Nanobody mutations against an HTH luxR-type domain-containing protein

The target is an HTH (helix-turn-helix) luxR-type domain-containing protein, and the sequence used here may cover just one domain of it. The site is a mostly helical surface with an adjoining loop, mixing aromatic, polar and charged side chains.

Target sequence: MNYKDTSDEDLVVAVNGDSMEAFEELYDRYWSKLYLAAQKRIHSNEHAEEMVQDFFTHLWFNRKKLVLKKNFSTYAFTAIRYQVLNFIDKENVRRNYMDHLSANVASFDNSTEETVFLHNLHESIEREVNRLPEKCRMVFNLSRNAQKNNKEIADEMDISEKTVEKHLTKAIKRLRVSLNDALFLIVLLLLR

The binder is a nanobody (VHH) with three binding loops, CDR1 to CDR3, and it starts as: EVQLVESGGGLVQAGGSLRLSCAASGFNFRGAGMYWYRQAPGKEREWVAAIADEENINYADSVKGRFTISRDNSKNTVYLQMNSLKPEDTAVYYCNVEIFKRSFRPEDYWGQGTQVTVSS

All structures and binding effects described here are computed predictions, not measurements. Residues are numbered sequentially along each chain, not by an antibody scheme. Each trial mutates the running best, initially the starting nanobody, and is compared with it.

Trial 1. Asn56Trp + Lys101Leu is predicted to be deleterious. A small CDR2 amide becomes a bulky aromatic, and a positive CDR3 side chain becomes hydrophobic. Neither the starting nanobody nor the variant can be placed reliably on the target, so contacts cannot explain the result.

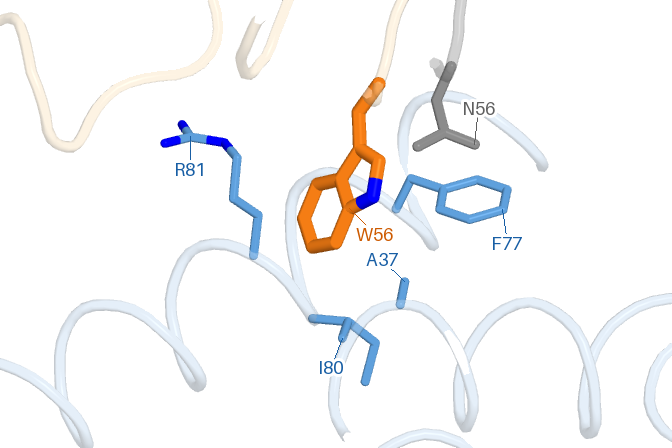
Asn56Trp, with the old side chain in gray, the new one in orange, and target Ala37, Phe77, Ile80 and Arg81 in blue. Here and below, any dashes link polar atoms that lie close in one sampled model; the discussion ignores those that don't recur across predictions.

Trial 2. With Lys101Leu + Phe104Asn, the nanobody is predicted to bind more weakly. CDR3 loses a charge at one position and trades an aromatic ring for an amide at another. The binding mode is again uncertain, leaving the cause open.

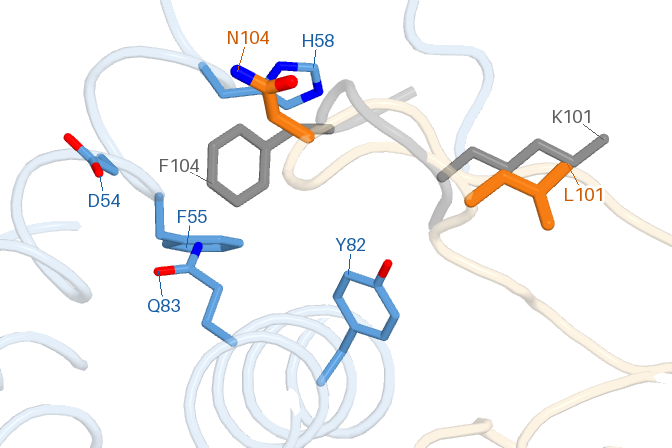
Lys101Leu + Phe104Asn, with target Asp54, Phe55, His58, Tyr82 and Gln83.

Trial 3. Weaker binding is predicted for Tyr35Trp + Asn56Trp. Tryptophans in CDR1 and CDR2 offer more surface to bury, but that helps only where the shapes match, and no dependable model of the complex emerges.

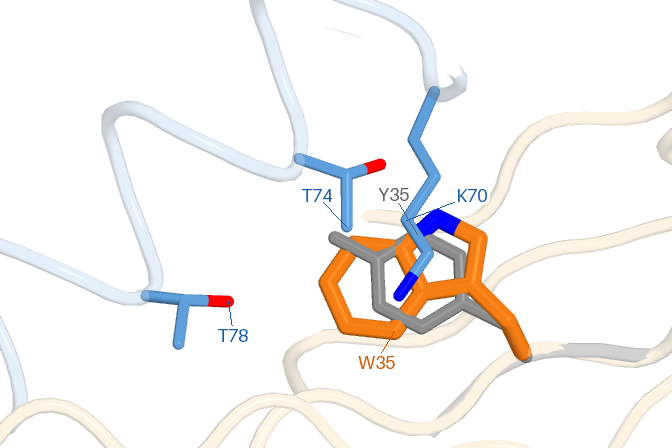
Tyr35Trp beside target Lys70, Thr74 and Thr78, with the old binder overlaid on the new pose.

Trial 4. The CDR2 pair Asp53Asn + Asn58Ser is predicted to be deleterious. One mutation removes a negative charge and the other shortens a polar side chain. There are no trustworthy contacts to compare, and the starting nanobody remains the running best.

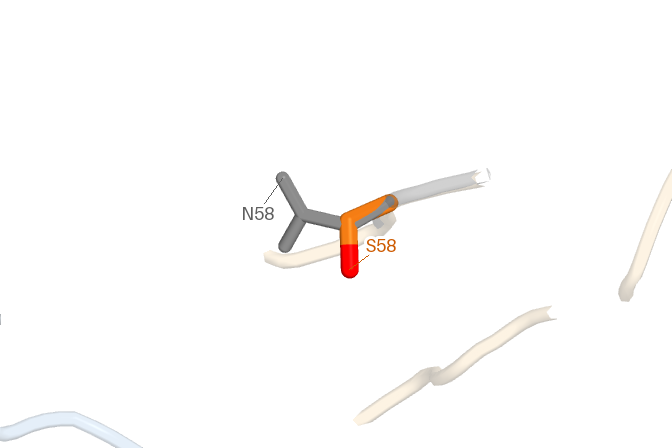
Asn58Ser, with the old binder overlaid on the new pose and no target residue near enough to draw.

Trial 5. The Gly31Ala + Lys101Arg variant is predicted to bind more tightly. The nanobody now has a defined placement, in which Ala31 of CDR1 lightly brushes target Thr78, Arg81, Tyr82 and Leu85, while Arg101 of CDR3 makes no consistent contact. Alanine may stiffen the loop while still fitting against the helix, though neither mutation is tested alone. Both are carried forward.

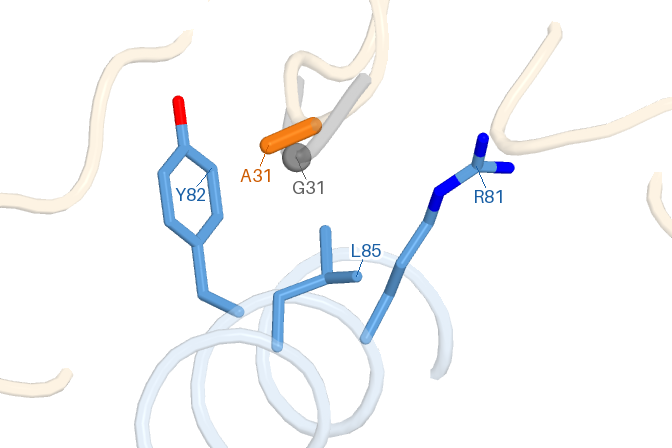
Gly31Ala, with target Arg81, Tyr82 and Leu85.

Trial 6. Ala32Leu + Asp53Ser is predicted to be strongly deleterious. In the running best, Ala32 of CDR1 grazes target Thr78, and Asp53 of CDR2 forms a salt bridge with target Arg81. The variant has no reliable placement. Leucine may crowd the helix and serine cannot pair charges, so either could be responsible.

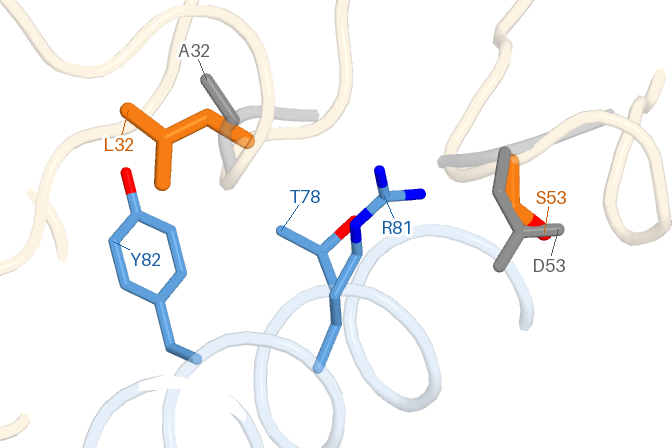
Ala32Leu + Asp53Ser overlaid on the earlier design's pose, with target Thr78, Arg81 and Tyr82.

Trial 7. Much weaker binding is predicted for Ala50Lys + Phe100Met. Beforehand, Ala50 of CDR2 rests against target Thr74, and Phe100 of CDR3 covers target Tyr75, Thr78, Ala79 and Tyr82. Afterward, the binding mode is unresolved. A long, charged lysine probably fits poorly where a methyl group sat, and flexible methionine may replace the ring imperfectly.

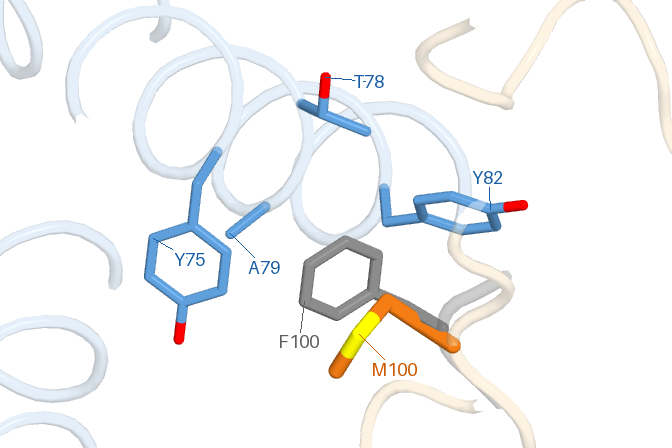
Phe100Met overlaid on the earlier design's pose, with target Tyr75, Thr78, Ala79 and Tyr82.

Trial 8. With Glu98Asn + Phe104Tyr in CDR3, the nanobody is predicted to bind far more weakly. In the running best, Glu98 forms a salt bridge with target Lys70. Binder Phe104 nestles among target Asp54, Phe55, His58, Ala79 and Gln83, with a backbone hydrogen bond to target Tyr75. The variant cannot be placed with confidence, perhaps because the charge pair is gone or because the pocket does not accommodate a hydroxyl.

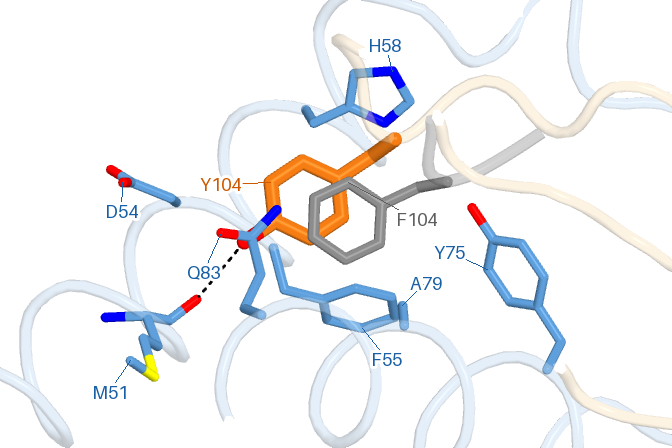
Phe104Tyr, with target Asp54, Phe55, His58, Tyr75, Ala79 and Gln83.

Trial 9. The CDR1 pair Arg30Asn + Tyr35Arg is predicted to be highly deleterious. Binder Arg30 has a backbone hydrogen bond to target Arg81 but lies near the like charge of target Arg41, while binder Tyr35 leans on target Thr74. The variant has no clear placement. Any relief from repulsion may be outweighed by exchanging a packed ring for a new positive charge.

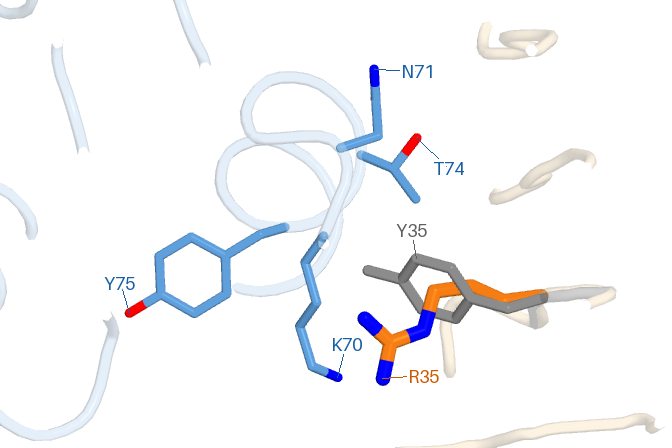
Tyr35Arg overlaid on the earlier design's pose, with target Lys70, Asn71, Thr74 and Tyr75.

Trial 10. Arg102Gly is predicted to be beneficial. This CDR3 arginine has no lasting contact with the target, whereas glycine makes a backbone hydrogen bond to target Tyr82. Glycine's conformational freedom plausibly lets the main chain approach the tyrosine. Binder Ala52 loses its backbone hydrogen bond to target Arg81, but the variant becomes the running best.

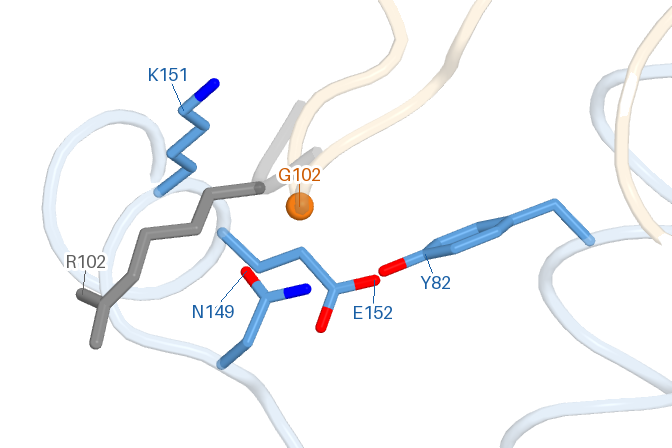
Arg102Gly with target Tyr82, Asn149, Lys151 and Glu152, the old binder overlaid on the new pose.

Trial 11. The Asn56Leu variant is predicted to bind much more weakly. Asn56 of CDR2 lies against target Phe77, and with leucine there the whole placement becomes uncertain. An aromatic neighbor does not automatically call for a hydrophobic partner: the amide's polarity or flat shape may matter here.

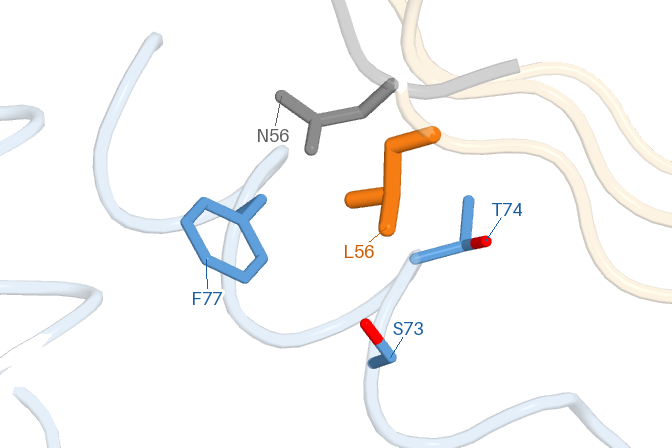
Asn56Leu, with target Ser73, Thr74 and Phe77.

Trial 12. Tighter binding is predicted for Asn28Asp + Phe100Ile. CDR1 position 28 has no persistent target contact before or after. In CDR3, Ile100 keeps the packing against target Tyr75, Thr78 and Ala79 but gives up Tyr82. Binder Ala31, Tyr37 and Ala52 gain packing against target Tyr82, Lys70 and Thr74, respectively. Binder Trp47 leaves target Asn71, binder Ala52 leaves target Thr78, and the salt bridge from Asp53 to target Arg81 disappears. The smaller isoleucine may let the nanobody reseat, although Asp28 could also contribute. Both mutations are carried forward.

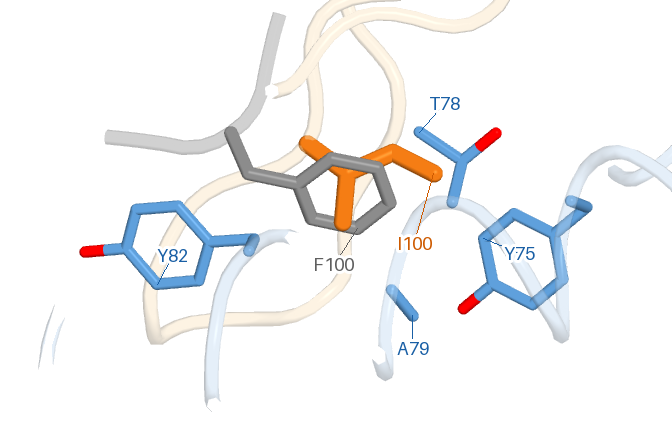
Phe100Ile, with target Tyr75, Thr78, Ala79 and Tyr82.

Trial 13. Asn56Asp + Ile100Phe is predicted to be deleterious. Asp56 stays against target Phe77 and adds a hydrogen bond to target Ser73, while Phe100 regains target Tyr82. Binder Trp47 and Asn58 also gain contacts, but binder Tyr37, Arg101 and Pro106 lose their packing against target Lys70, Tyr82 and Leu68, respectively. Those losses, or the cost of a charge beside an aromatic ring, may outweigh the gains.

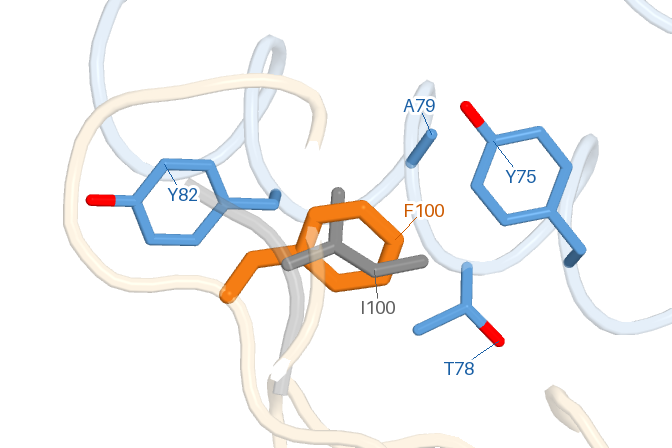
Ile100Phe, with target Tyr75, Thr78, Ala79 and Tyr82.

Trial 14. With Ile51Asp + Asn56Ile in CDR2, the nanobody is predicted to bind far more weakly. Position 51 swaps a glancing contact with target Thr74 for one with target Arg81, and position 56 still meets target Phe77. Binder Ala50 loses target Thr74, and binder Asn58 loses its packing and hydrogen bond with target Asn71. Isoleucine at 51 usually points into the nanobody's core, so a charge there may distort the loop, though Ile56 could share the blame.

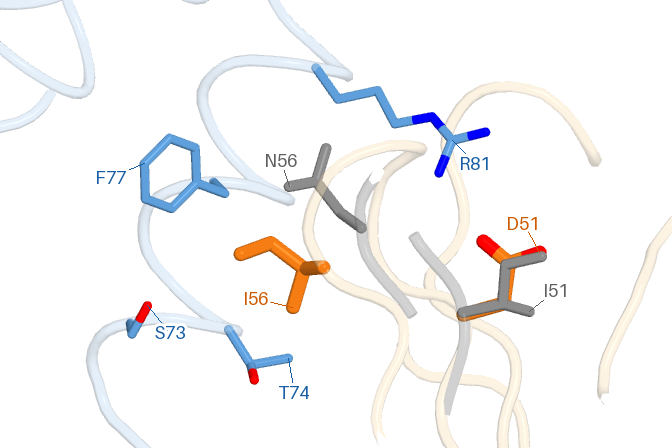
Ile51Asp + Asn56Ile with target Ser73, Thr74, Phe77 and Arg81, the old binder overlaid on the new pose.

Trial 15. The CDR3 pair Phe104Glu + Arg105Lys is predicted to be severely deleterious. Glu104 gives up the phenylalanine's pocket and forms a salt bridge with target Lys65, while Lys105 loses the arginine's faint contact with target Leu66. Binder Ile100 also parts from target Thr78 and Ala79, and binder Tyr37 from target Lys70. The new charge pair appears to be a poor substitute for a well-packed ring.

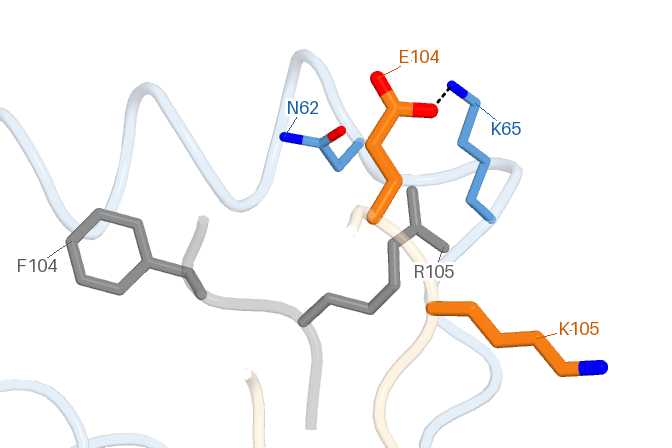
Phe104Glu + Arg105Lys with target Asn62 and Lys65, the old binder overlaid on the new pose.

Trial 16. Weaker binding is predicted for Arg30Ser. In the running best, this CDR1 arginine forms a salt bridge with target Asp89. Serine keeps the backbone hydrogen bond to target Arg81 but loses the bridge, a likely cause of the decline. Binder Asp53 and Ile100 regain target Arg81 and Tyr82, respectively, while binder Arg101 and Pro106 lose target Tyr82 and Leu68. Arg30 is retained.

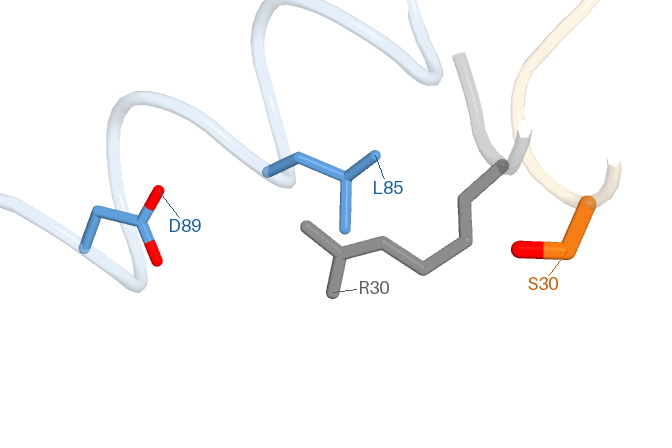
Arg30Ser, with target Leu85 and Asp89.

The overall best design comes from trial 12 and carries Asn28Asp + Gly31Ala + Phe100Ile + Lys101Arg + Arg102Gly. It is predicted to bind far more tightly than the starting nanobody, and its interface is modelled with moderate confidence.

Final sequence: EVQLVESGGGLVQAGGSLRLSCAASGFDFRAAGMYWYRQAPGKEREWVAAIADEENINYADSVKGRFTISRDNSKNTVYLQMNSLKPEDTAVYYCNVEIIRGSFRPEDYWGQGTQVTVSS

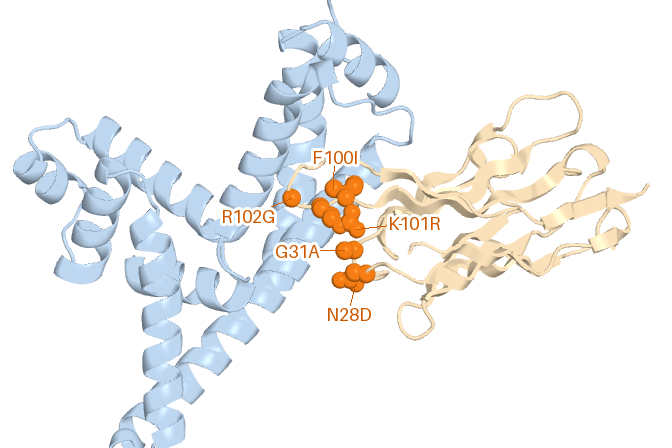
The final complex, with the target in pale blue, the binder in pale orange and the side chains changed from the start as orange spheres.

Against this target, the predictions favor hydrophobic packing from CDR3: phenylalanine at 104 beside target Phe55 and His58, and isoleucine at 100 on target Tyr75, Thr78 and Ala79. Around target Tyr82 they favor a small alanine at 31, arginine at 101 and a flexible glycine at 102. Of these preferences, only the glycine is tested in isolation.

The favored design also holds target Thr74 with Tyr35 and the small Ala50 and Ala52, and sets the neutral amides Asn56 and Asn58 against target Phe77 and Asn71. Salt bridges join binder Arg30, Glu55 and Asp108 to target Asp89, Lys40 and Lys70, respectively, and that last lysine also meets binder Tyr37 and Asn96.

The predictions argue most directly against leucine at binder position 56 and serine at 30. Paired mutations also caution against replacing Phe104 or Tyr35, trying other substitutes for Asn56, enlarging Ala32 or Ala50, and putting a charge at 51.